The target is a bacterial nucleotidyltransferase: MPLDLSSLHKALAALKELAEKAENDAVMGQLDETLRKGIRAGVILYFEFTYELCWKLLKCWLEANQAKGMMLGITHKELFRLGAEHGLIDDPERWWFFHECRNRTSHTYNLEIAEEVYDAAIEFIPYAETLYAGLEQRNS

The starting antibody Fv, numbered sequentially along each chain: VH: EVQLVESGGGLVQPGGSLRLSCAASGFNVGFHSIHWVRQAPGKGLEWVAAINDFLGLTYYADSVKGRFTISADTSKNTAYLQMNSLRAEDTAVYYCSRFSAGLRNAVWGQGTLVTVSS VL: DIQMTQSPSSLSASVGDRVTITCRASQDIYPRLAWYQQKPGKAPKLLIYSATSLQSGVPSRFSGSRSGTDFTLTISSLQPEDFATYYCQQYENSRYTFGQGTKVEIK

Predicted starting complex, target first:
């Protein structure tokens, strides 16, 4: 059964476009401080949303291509290890790092955490692109 | 092209002060974290201070806290390190660096020498 | 603060040798570990970021790896231009720290 990747495709595109603007000093320089802070917060939010879609679609693919009983109660660490075994992701420990970053933003507002998670969000984009491309290839 | 140029180093007596400048080109200092890292003659790298002017955050190594102040002036696209109550052990080459996106594309200046000696 | 313990402090090697340098972090910092090369009178040059990612323009003979809190820089076949001092750096938080350095000298 082919996976519906349309939500991930759209989320990843939105994350990439916003990150490109956030990393463009000329664009950011045209904005006031409030809008600049808003753009970086938007990158973090799009990272969180895109990350959730990534692991959920990875899990769906694995359920369709593994014994479904093995996926019940699976931890995120185990999920990423299995994804790497199937060649869908590189470096499951780095995916665990992104998982931890996702969790850190959901607990409290903290500017030092926001700084660190923003950097992680930028680093995440090529990993998400690799997963998307891998899932897309397996749908054909 | 992204560049950082340090200036303001020189010879100063113990207890004196100096202000180092880190002039940036090719990017906006107010949108990136700027760091100072120093290296005593014949010694290793020691992180000194950082500023994320965008978020209003500053950080200092314990060895300089209370004596050094990092700041940025976005109108001049320059970061500064104000060094007060200087000691002989502060003698070093001082580098500024931009660290962004998990150090991807880290940029370093060529350094400016500070000598604290009578 | 996070302590970075780098070893060895120096080593002697010949062109063509495989060289391995190790840093141990006092806590889990993966993937936020970088490796730098520094030549006398020059600023540090970034080789590896995110523990294992090769910086653009850096020769493929350089590689980074990790086992727990131990991080390793490997030069698979040492070249004449690789004689330099190498540093690891953590960036897990905004208070960065460096290893003590490893000077790689010609045997």
């Amino acid at each position: 059964m082919p996976l519906d990747l349309s939500s991930l495709h759209k989320a990843l595109a939105a994350l990439k476009e916003l990150a490109e603007k956030a990393e463009n000093d000329a664009v950011m320089g045209q904005l006031d401080e409030t809008l600049r802070k808003g753009i970086r917060a938007g990158v973090i939010l799009y990272f969180e949303f895109t990350y959730e879609l990534c692991w959920k679609l990875l899990k769906c693919w694995l359920e369709a291509n593994q014994a479904k009983g093995m996926m019940l109660g699976i931890t995120h660490k185990e999920l990423f290890r299995l994804g790497a075994e199937h060649g869908l992701i590189d470096d499951p420990e780095r995916w665990w790092f992104f998982h931890e970053c996702r969790n850190r933003t959901s607990h409290t507002y903290n500017l030092e955490i926001a700084e660190e998670v923003y950097d992680a969000a930028i680093e995440f984009i090529p990993y998400a692109e690799t997963l998307y491309a891998g899932l897309e290839q397996r749908n054909s | 092209e992204v560049q950082l140029v340090e200036s303001g180093g020189g010879l100063v007596q113990p207890g004196g002060s100096l202000r180092l400048s880190c002039a940036a080109s090719g990017f906006n200092v107010g949108f990136h974290s700027i760091h100072w890292v120093r290296q005593a003659p014949g010694k290793g790298l020691e992180w000194v201070a950082a500023i994320n002017d965008f978020l209003g955050l500053t950080y200092y190594a314990d060895s300089v806290k209370g004596r050094f102040t990092i700041s940025a002036d976005t109108s001049k696209n320059t970061a500064y390190l104000q060094m007060n109550s200087l000691r002989a052990e502060d003698t070093a080459v001082y580098y500024c660096s931009r660290f962004s996106a998990g150090l991807r594309n880290a940029v370093w200046g060529q350094g400016t020498l500070v000598t604290v000696s009578s | 603060d996070i302590q970075m313990t780098q070893s060895p402090s120096s080593l002697s090697a010949s062109v063509g040798d495989r060289v391995t340098i190790t840093c141990r972090a006092s806590q889990d910092i993966y993937p936020r570990l970088a490796w730098y090369q520094q030549k006398p009178g020059k600023a540090p040059k970034l080789l590896i970021y995110s523990a294992t990612s090769l910086q653009s323009g850096v020769p493929s003979r350089f590689s980074g790896s990790r086992s727990g809190t131990d991080f390793t820089l490997t030069i698979s076949s040492l070249q004449p231009e690789d004689f330099a001092t190498y540093y690891c750096q953590q960036y897990e938080n905004s208070r960065y720290t460096f290893g003590q350095g490893t000077k790689v000298e010609i045997k």

All structures and binding effects here are model predictions, and experiments might show otherwise.

## Heavy A101Y

Heavy A101, in CDR-H3, rests against target I122. With tyrosine here, the antibody is predicted to bind far worse, so the starting design remains the incumbent. The model cannot place the mutant reliably, perhaps because the rigid ring needs more room than the site offers.

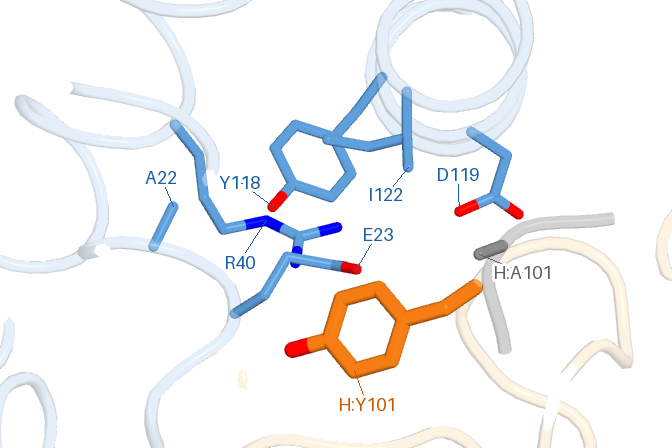
Heavy A101Y, with the old side chain gray, the new one orange, and target residues including Y118, D119 and I122 blue. Each close-up shows one of several predicted models, with close polar atoms joined by dashes; the text counts only contacts that most of the models share.

## Light Y91G

Light Y91, in CDR-L3, has no steady contact with the target. Glycine is predicted to boost binding, and this mutant becomes the incumbent.

The gains appear in CDR-H3: heavy S100 and the heavy G102 backbone hydrogen-bond to target D119, and heavy R104 forms a salt bridge with target E23. Some contacts with target E115 and F97 lapse. Removing the ring may let the neighboring loop settle against the target.

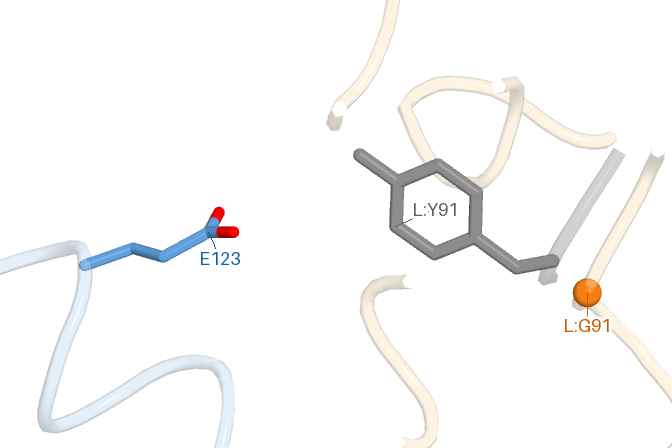
Light Y91G with target E123.

## Heavy F54L + light Y30S

Heavy F54, in CDR-H2, lies against target R40. Light Y30, in CDR-L1, hydrogen-bonds to target D91 and R94 and leans on E93 and R94. The pair is predicted to diminish binding and is dropped.

Leucine still reaches target R40 and adds R36, but serine only grazes F97, and the hydrogen bonds to D119 disappear. Losing the tyrosine's reach is a plausible cause, though neither mutation is tested alone.

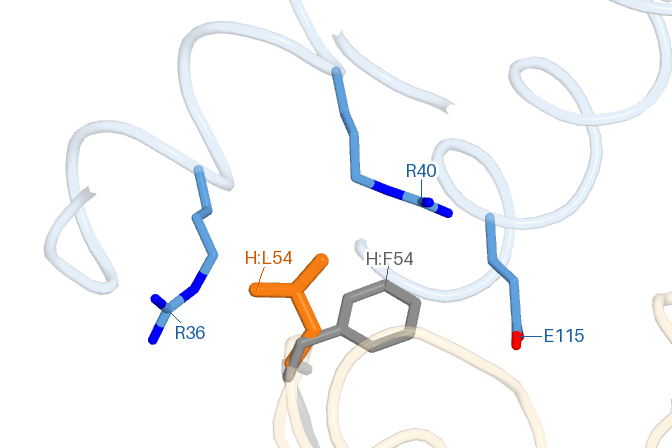
Heavy F54L with target R36, R40 and E115.

## Heavy S33G + light R32E + light S50E

Heavy S33 brushes target E115. Light R32 forms a salt bridge with target D119 and bonds to the E116 backbone, while light S50 hydrogen-bonds to target R94 and E123. By the model, this mutant is far less likely to bind. It has no dependable placement, possibly because the new glutamates face an already acidic helix.

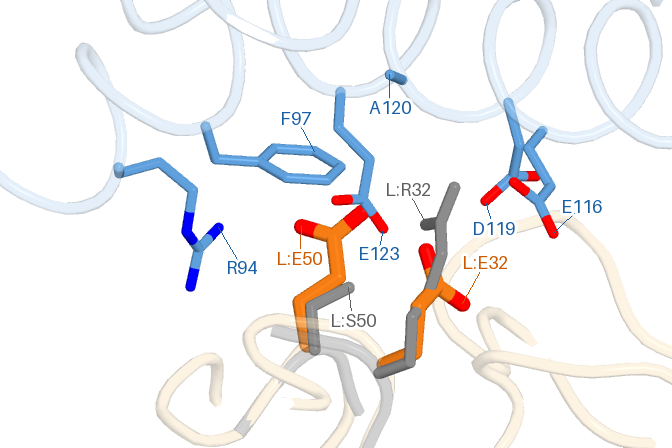
Light R32E + light S50E, overlaid on the incumbent's pose, with target R94, E116, D119 and E123.

## Heavy N52R + heavy S100R + light Y30W

Heavy N52 skims target E115, heavy S100 bonds to target D119, and light Y30 engages target D91, E93 and R94. The combination is predicted to destabilize the complex severely, and no clear binding geometry emerges. Arginines would complement the nearby acids in charge, but every replacement is larger, so crowding may dominate.

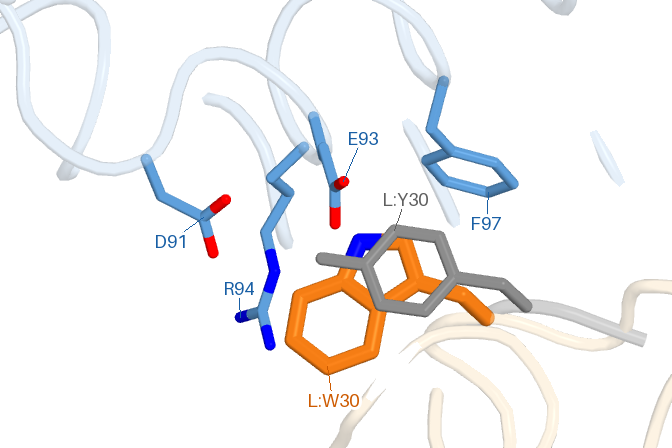
Light Y30W with target D91, E93, R94 and F97.

## Heavy L103F

Heavy L103 sits in CDR-H3 without a lasting target contact. Phenylalanine is predicted to be very harmful, leaving the antibody's position uncertain. Target contacts do not explain this; the leucine may support the shape of the loop.

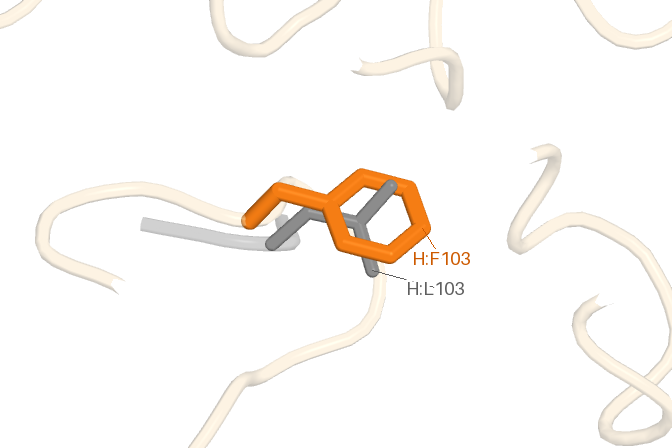
Heavy L103F, with no target residue near enough to draw.

## Light R32A

Light R32, in CDR-L1, pairs with target D119 and hydrogen-bonds to the E116 backbone. The alanine mutant is predicted to bind much worse, and the model finds no convincing complex. This single mutation suggests that the acidic surface needs the arginine's reach, charge or hydrogen bonding, all of which alanine lacks.

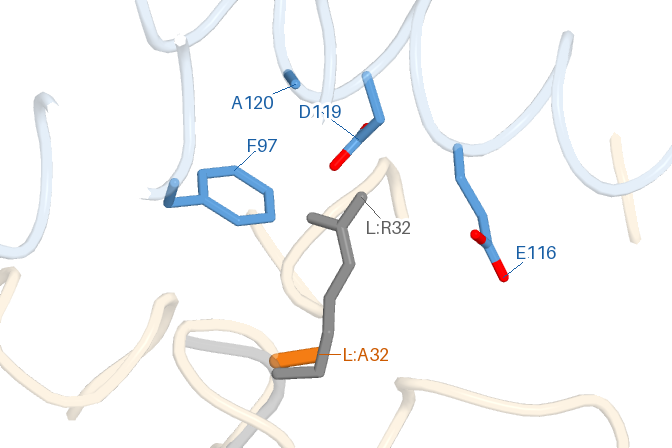
Light R32A, overlaid on the incumbent's pose, with target F97, E116, D119 and A120.

## Heavy R104H

Heavy R104, in CDR-H3, forms salt bridges with target E23 and D119 and lies against I122. Histidine is predicted to leave binding about the same, and the incumbent stays.

The new ring only grazes target E123, and several hydrogen bonds lapse. Others may compensate, linking heavy Y59 to target E115 and the heavy A101 backbone to target D119.

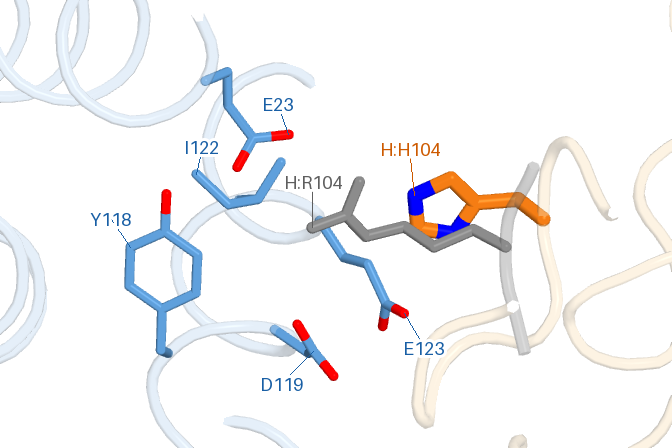
Heavy R104H with target E23, D119, I122 and E123.

## Heavy H32K + heavy R104W

Heavy H32, in CDR-H1, touches and hydrogen-bonds to target D25, while heavy R104 bridges target E23 and D119. Together the mutations are predicted to diminish binding sharply, with no reliable structure to inspect. Since histidine is tolerated at heavy 104, tryptophan's bulk or a disturbed contact with target D25 seems likelier than lost salt bridges alone.

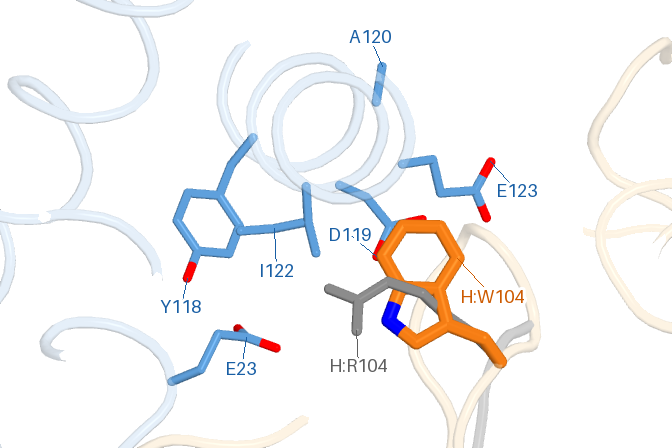
Heavy R104W, overlaid on the incumbent's pose, with target E23, D119 and I122.

## Heavy L55V + light S94Y

Heavy L55, in CDR-H2, contacts target L111 and E115, and light S94, in CDR-L3, hydrogen-bonds to target E112. The pair is predicted to stabilize the complex, and both mutations enter the incumbent.

Valine keeps the contact with target L111, while tyrosine lies across target E112 and E116 and hydrogen-bonds to the latter. A ring can cover the glutamates' carbon stems while its hydroxyl meets a carboxylate. That may explain the gain, although valine's share is unknown.

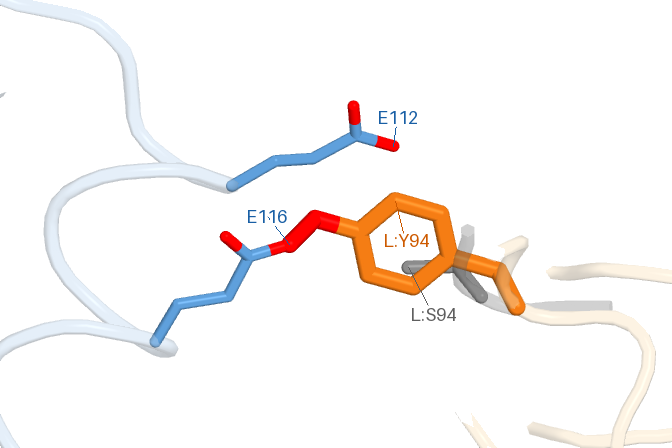
Light S94Y with target E112 and E116.

## Heavy F31D + light P31L + light S53Y

Heavy F31, in CDR-H1, covers target D25, M28, G29 and R36, and its backbone bonds to R40. Light P31 meets target F97, and light S53 skims target R94 and Y127. The model makes this mutant much less likely to bind and cannot settle its position. Aspartate may sacrifice nonpolar packing and repel target D25, and losing proline could also reshape CDR-L1.

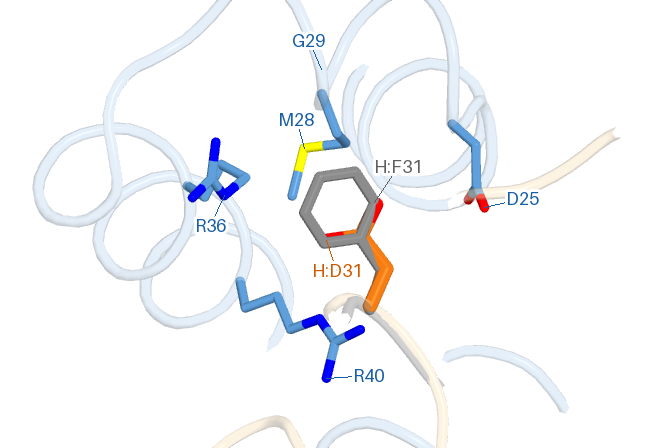
Heavy F31D, overlaid on the incumbent's pose, with target D25, M28, G29 and R36.

## Heavy S100E + light S53T + light Y94G

Heavy S100 bonds to target D119, light S53 lightly touches target R94 and Y127, and light Y94 spans target E112 and E116. These mutations are predicted to be harmful and are not kept.

The glutamate sits near the like charge of target E115, threonine only brushes R94, and glycine makes no steady contact. Repulsion and lost packing probably both contribute.

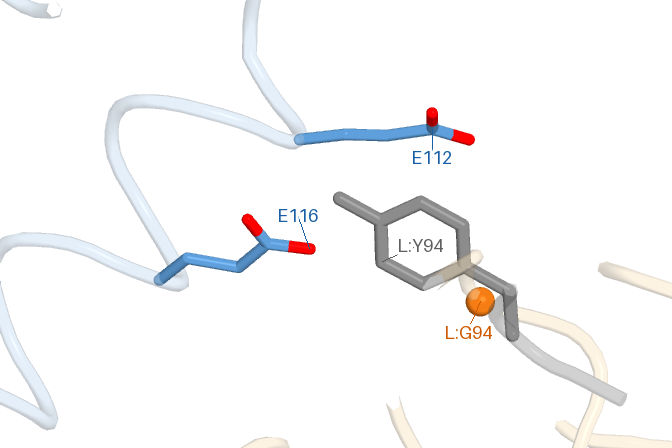
Light Y94G with target E112 and E116.

## Heavy F31L + heavy F54N + heavy A101I

Heavy F31 covers the patch around target M28, heavy F54 lies along target R36, K37 and R40, and heavy A101 just reaches target D119. This mutant is predicted to bind better and becomes the incumbent.

Leucine retains target D25, M28 and R36, asparagine retains R40, and isoleucine fits against E116 and D119. Light R32 regains a hydrogen bond to the target E116 backbone, while light Y94 loses its bond to that residue. Isoleucine may fill space that tyrosine could not fit, but no single mutation can take the credit.

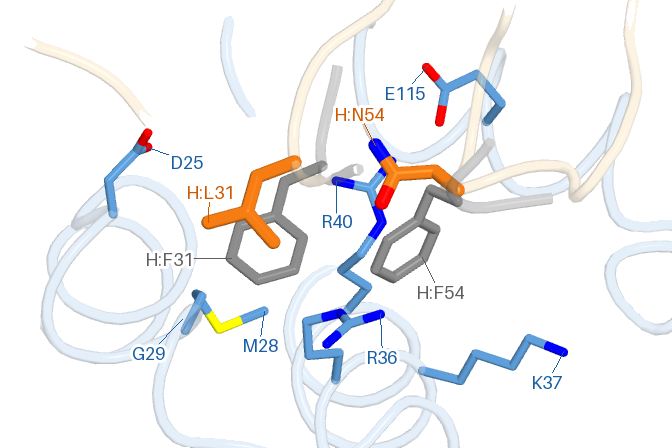
Heavy F31L + heavy F54N with target D25, M28, R36, K37 and R40.

## Heavy N28D + heavy N54G + heavy S100T

Heavy N28, in CDR-H1, hydrogen-bonds to target D25, heavy N54 meets target R40, and heavy S100 bonds to target D119. The set is predicted to destabilize the complex greatly.

The antibody shifts: threonine keeps the bond to target D119, but aspartate merely grazes G29 and glycine loses R40. Heavy L31 and H32 also stop packing against target D25, suggesting that the new negative charge pushes their loop away.

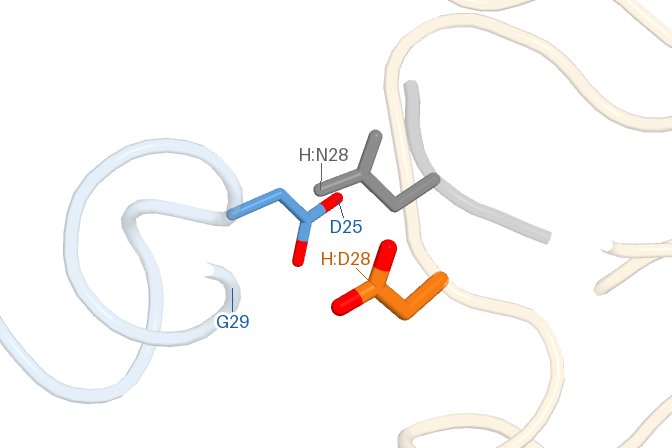
Heavy N28D with target D25 and G29.

## Light Y94D

Light Y94 rests on target E112 and E116 and bonds to the E112 backbone. Aspartate is predicted to diminish binding drastically. It makes no lasting contact, and light R32 loses its bond to target E116. The likely cost is twofold: the ring is gone, and a carboxylate faces glutamates.

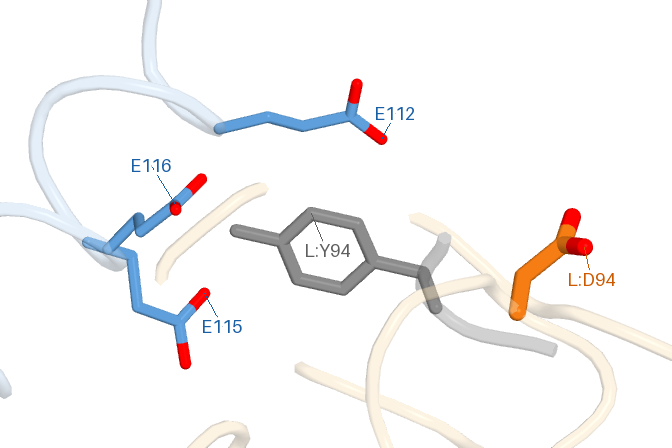
Light Y94D with target E112, E115 and E116.

## Heavy N54D + heavy R104S + light T52F

Heavy N54 touches target R40, heavy R104 pairs with target E23 and D119, and light T52, in CDR-L2, hydrogen-bonds to target R94. Binding is far less likely, by the model, and the complex is poorly defined. Losing polar contacts on both chains may be too much to compensate for, though the effects cannot be separated.

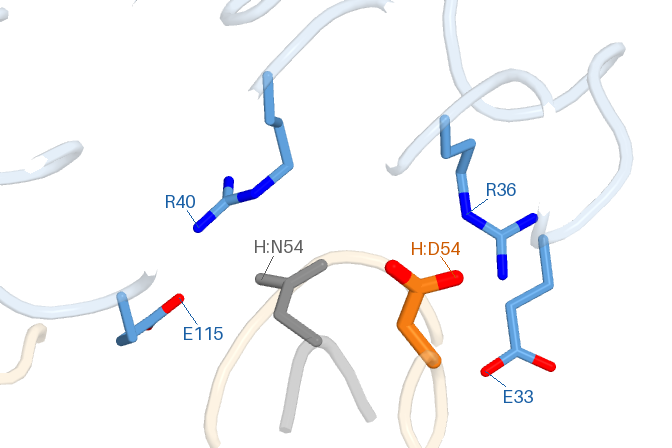
Heavy N54D, overlaid on the incumbent's pose, with target E33, R36, R40 and E115.

## Heavy N54T

Heavy N54 lies against target R40. With threonine, the antibody is predicted to bind worse, so asparagine stays. The local contact survives, but heavy S100 loses its bond to target D119 and light Y94 its packing against target E116. The branched side chain may subtly alter how the antibody sits.

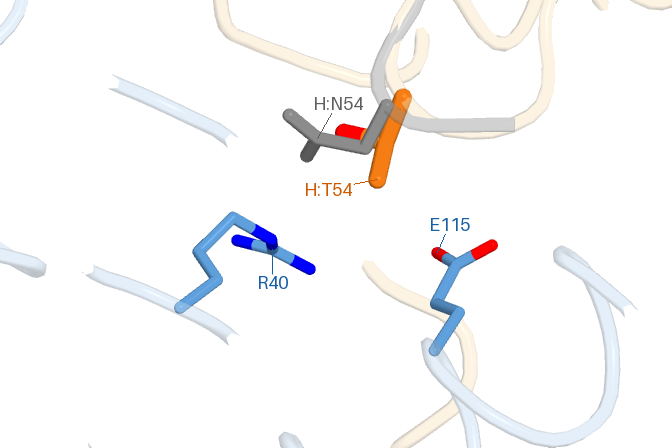
Heavy N54T with target R40 and E115.

## What the predictions favor

The best design carries heavy F31L + heavy F54N + heavy L55V + heavy A101I + light Y91G + light S94Y. It is predicted to bind far better than the start, with a confidently modelled interface.

Its sequence: VH: EVQLVESGGGLVQPGGSLRLSCAASGFNVGLHSIHWVRQAPGKGLEWVAAINDNVGLTYYADSVKGRFTISADTSKNTAYLQMNSLRAEDTAVYYCSRFSIGLRNAVWGQGTLVTVSS VL: DIQMTQSPSSLSASVGDRVTITCRASQDIYPRLAWYQQKPGKAPKLLIYSATSLQSGVPSRFSGSRSGTDFTLTISSLQPEDFATYYCQQGENYRYTFGQGTKVEIK

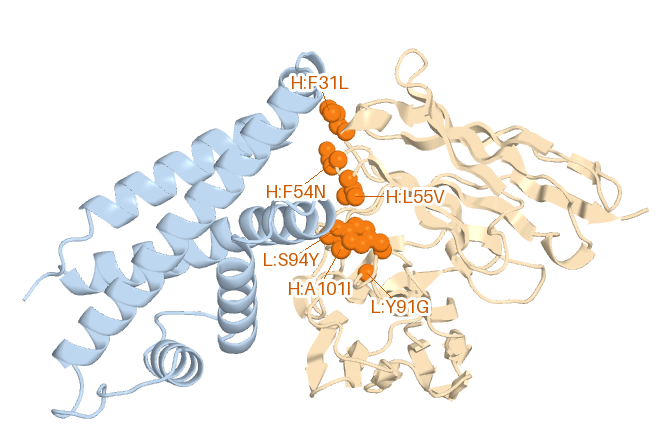
The final complex, with the target pale blue, the binder pale orange and side chains that differ from the start as orange spheres.

Along the target's acidic helix, from E112 to D119, the predictions favor hydrogen-bond donors and side chains that cover carbon stems: arginine at light 32, tyrosine at light 94, a small hydroxyl at heavy 100 and, as part of a combination, isoleucine at heavy 101. Heavy 104 accepts arginine or histidine. Away from direct contact, glycine is preferred to tyrosine at light 91, and leucine to phenylalanine at heavy 103.

Around target D25 and M28, the favored arrangement is polar heavy N28 and H32 with a nonpolar heavy 31. Beside target R40, asparagine suits heavy 54 better than threonine. Light Y30, P31, S50, T52 and R66 hold the patch formed by target E93, R94 and F97, through a mix of packing and polar bonds.

The predictions argue against placing acids opposite the target's carboxylates, trimming light R32 or Y94, and adding large aromatic rings to CDR-H3.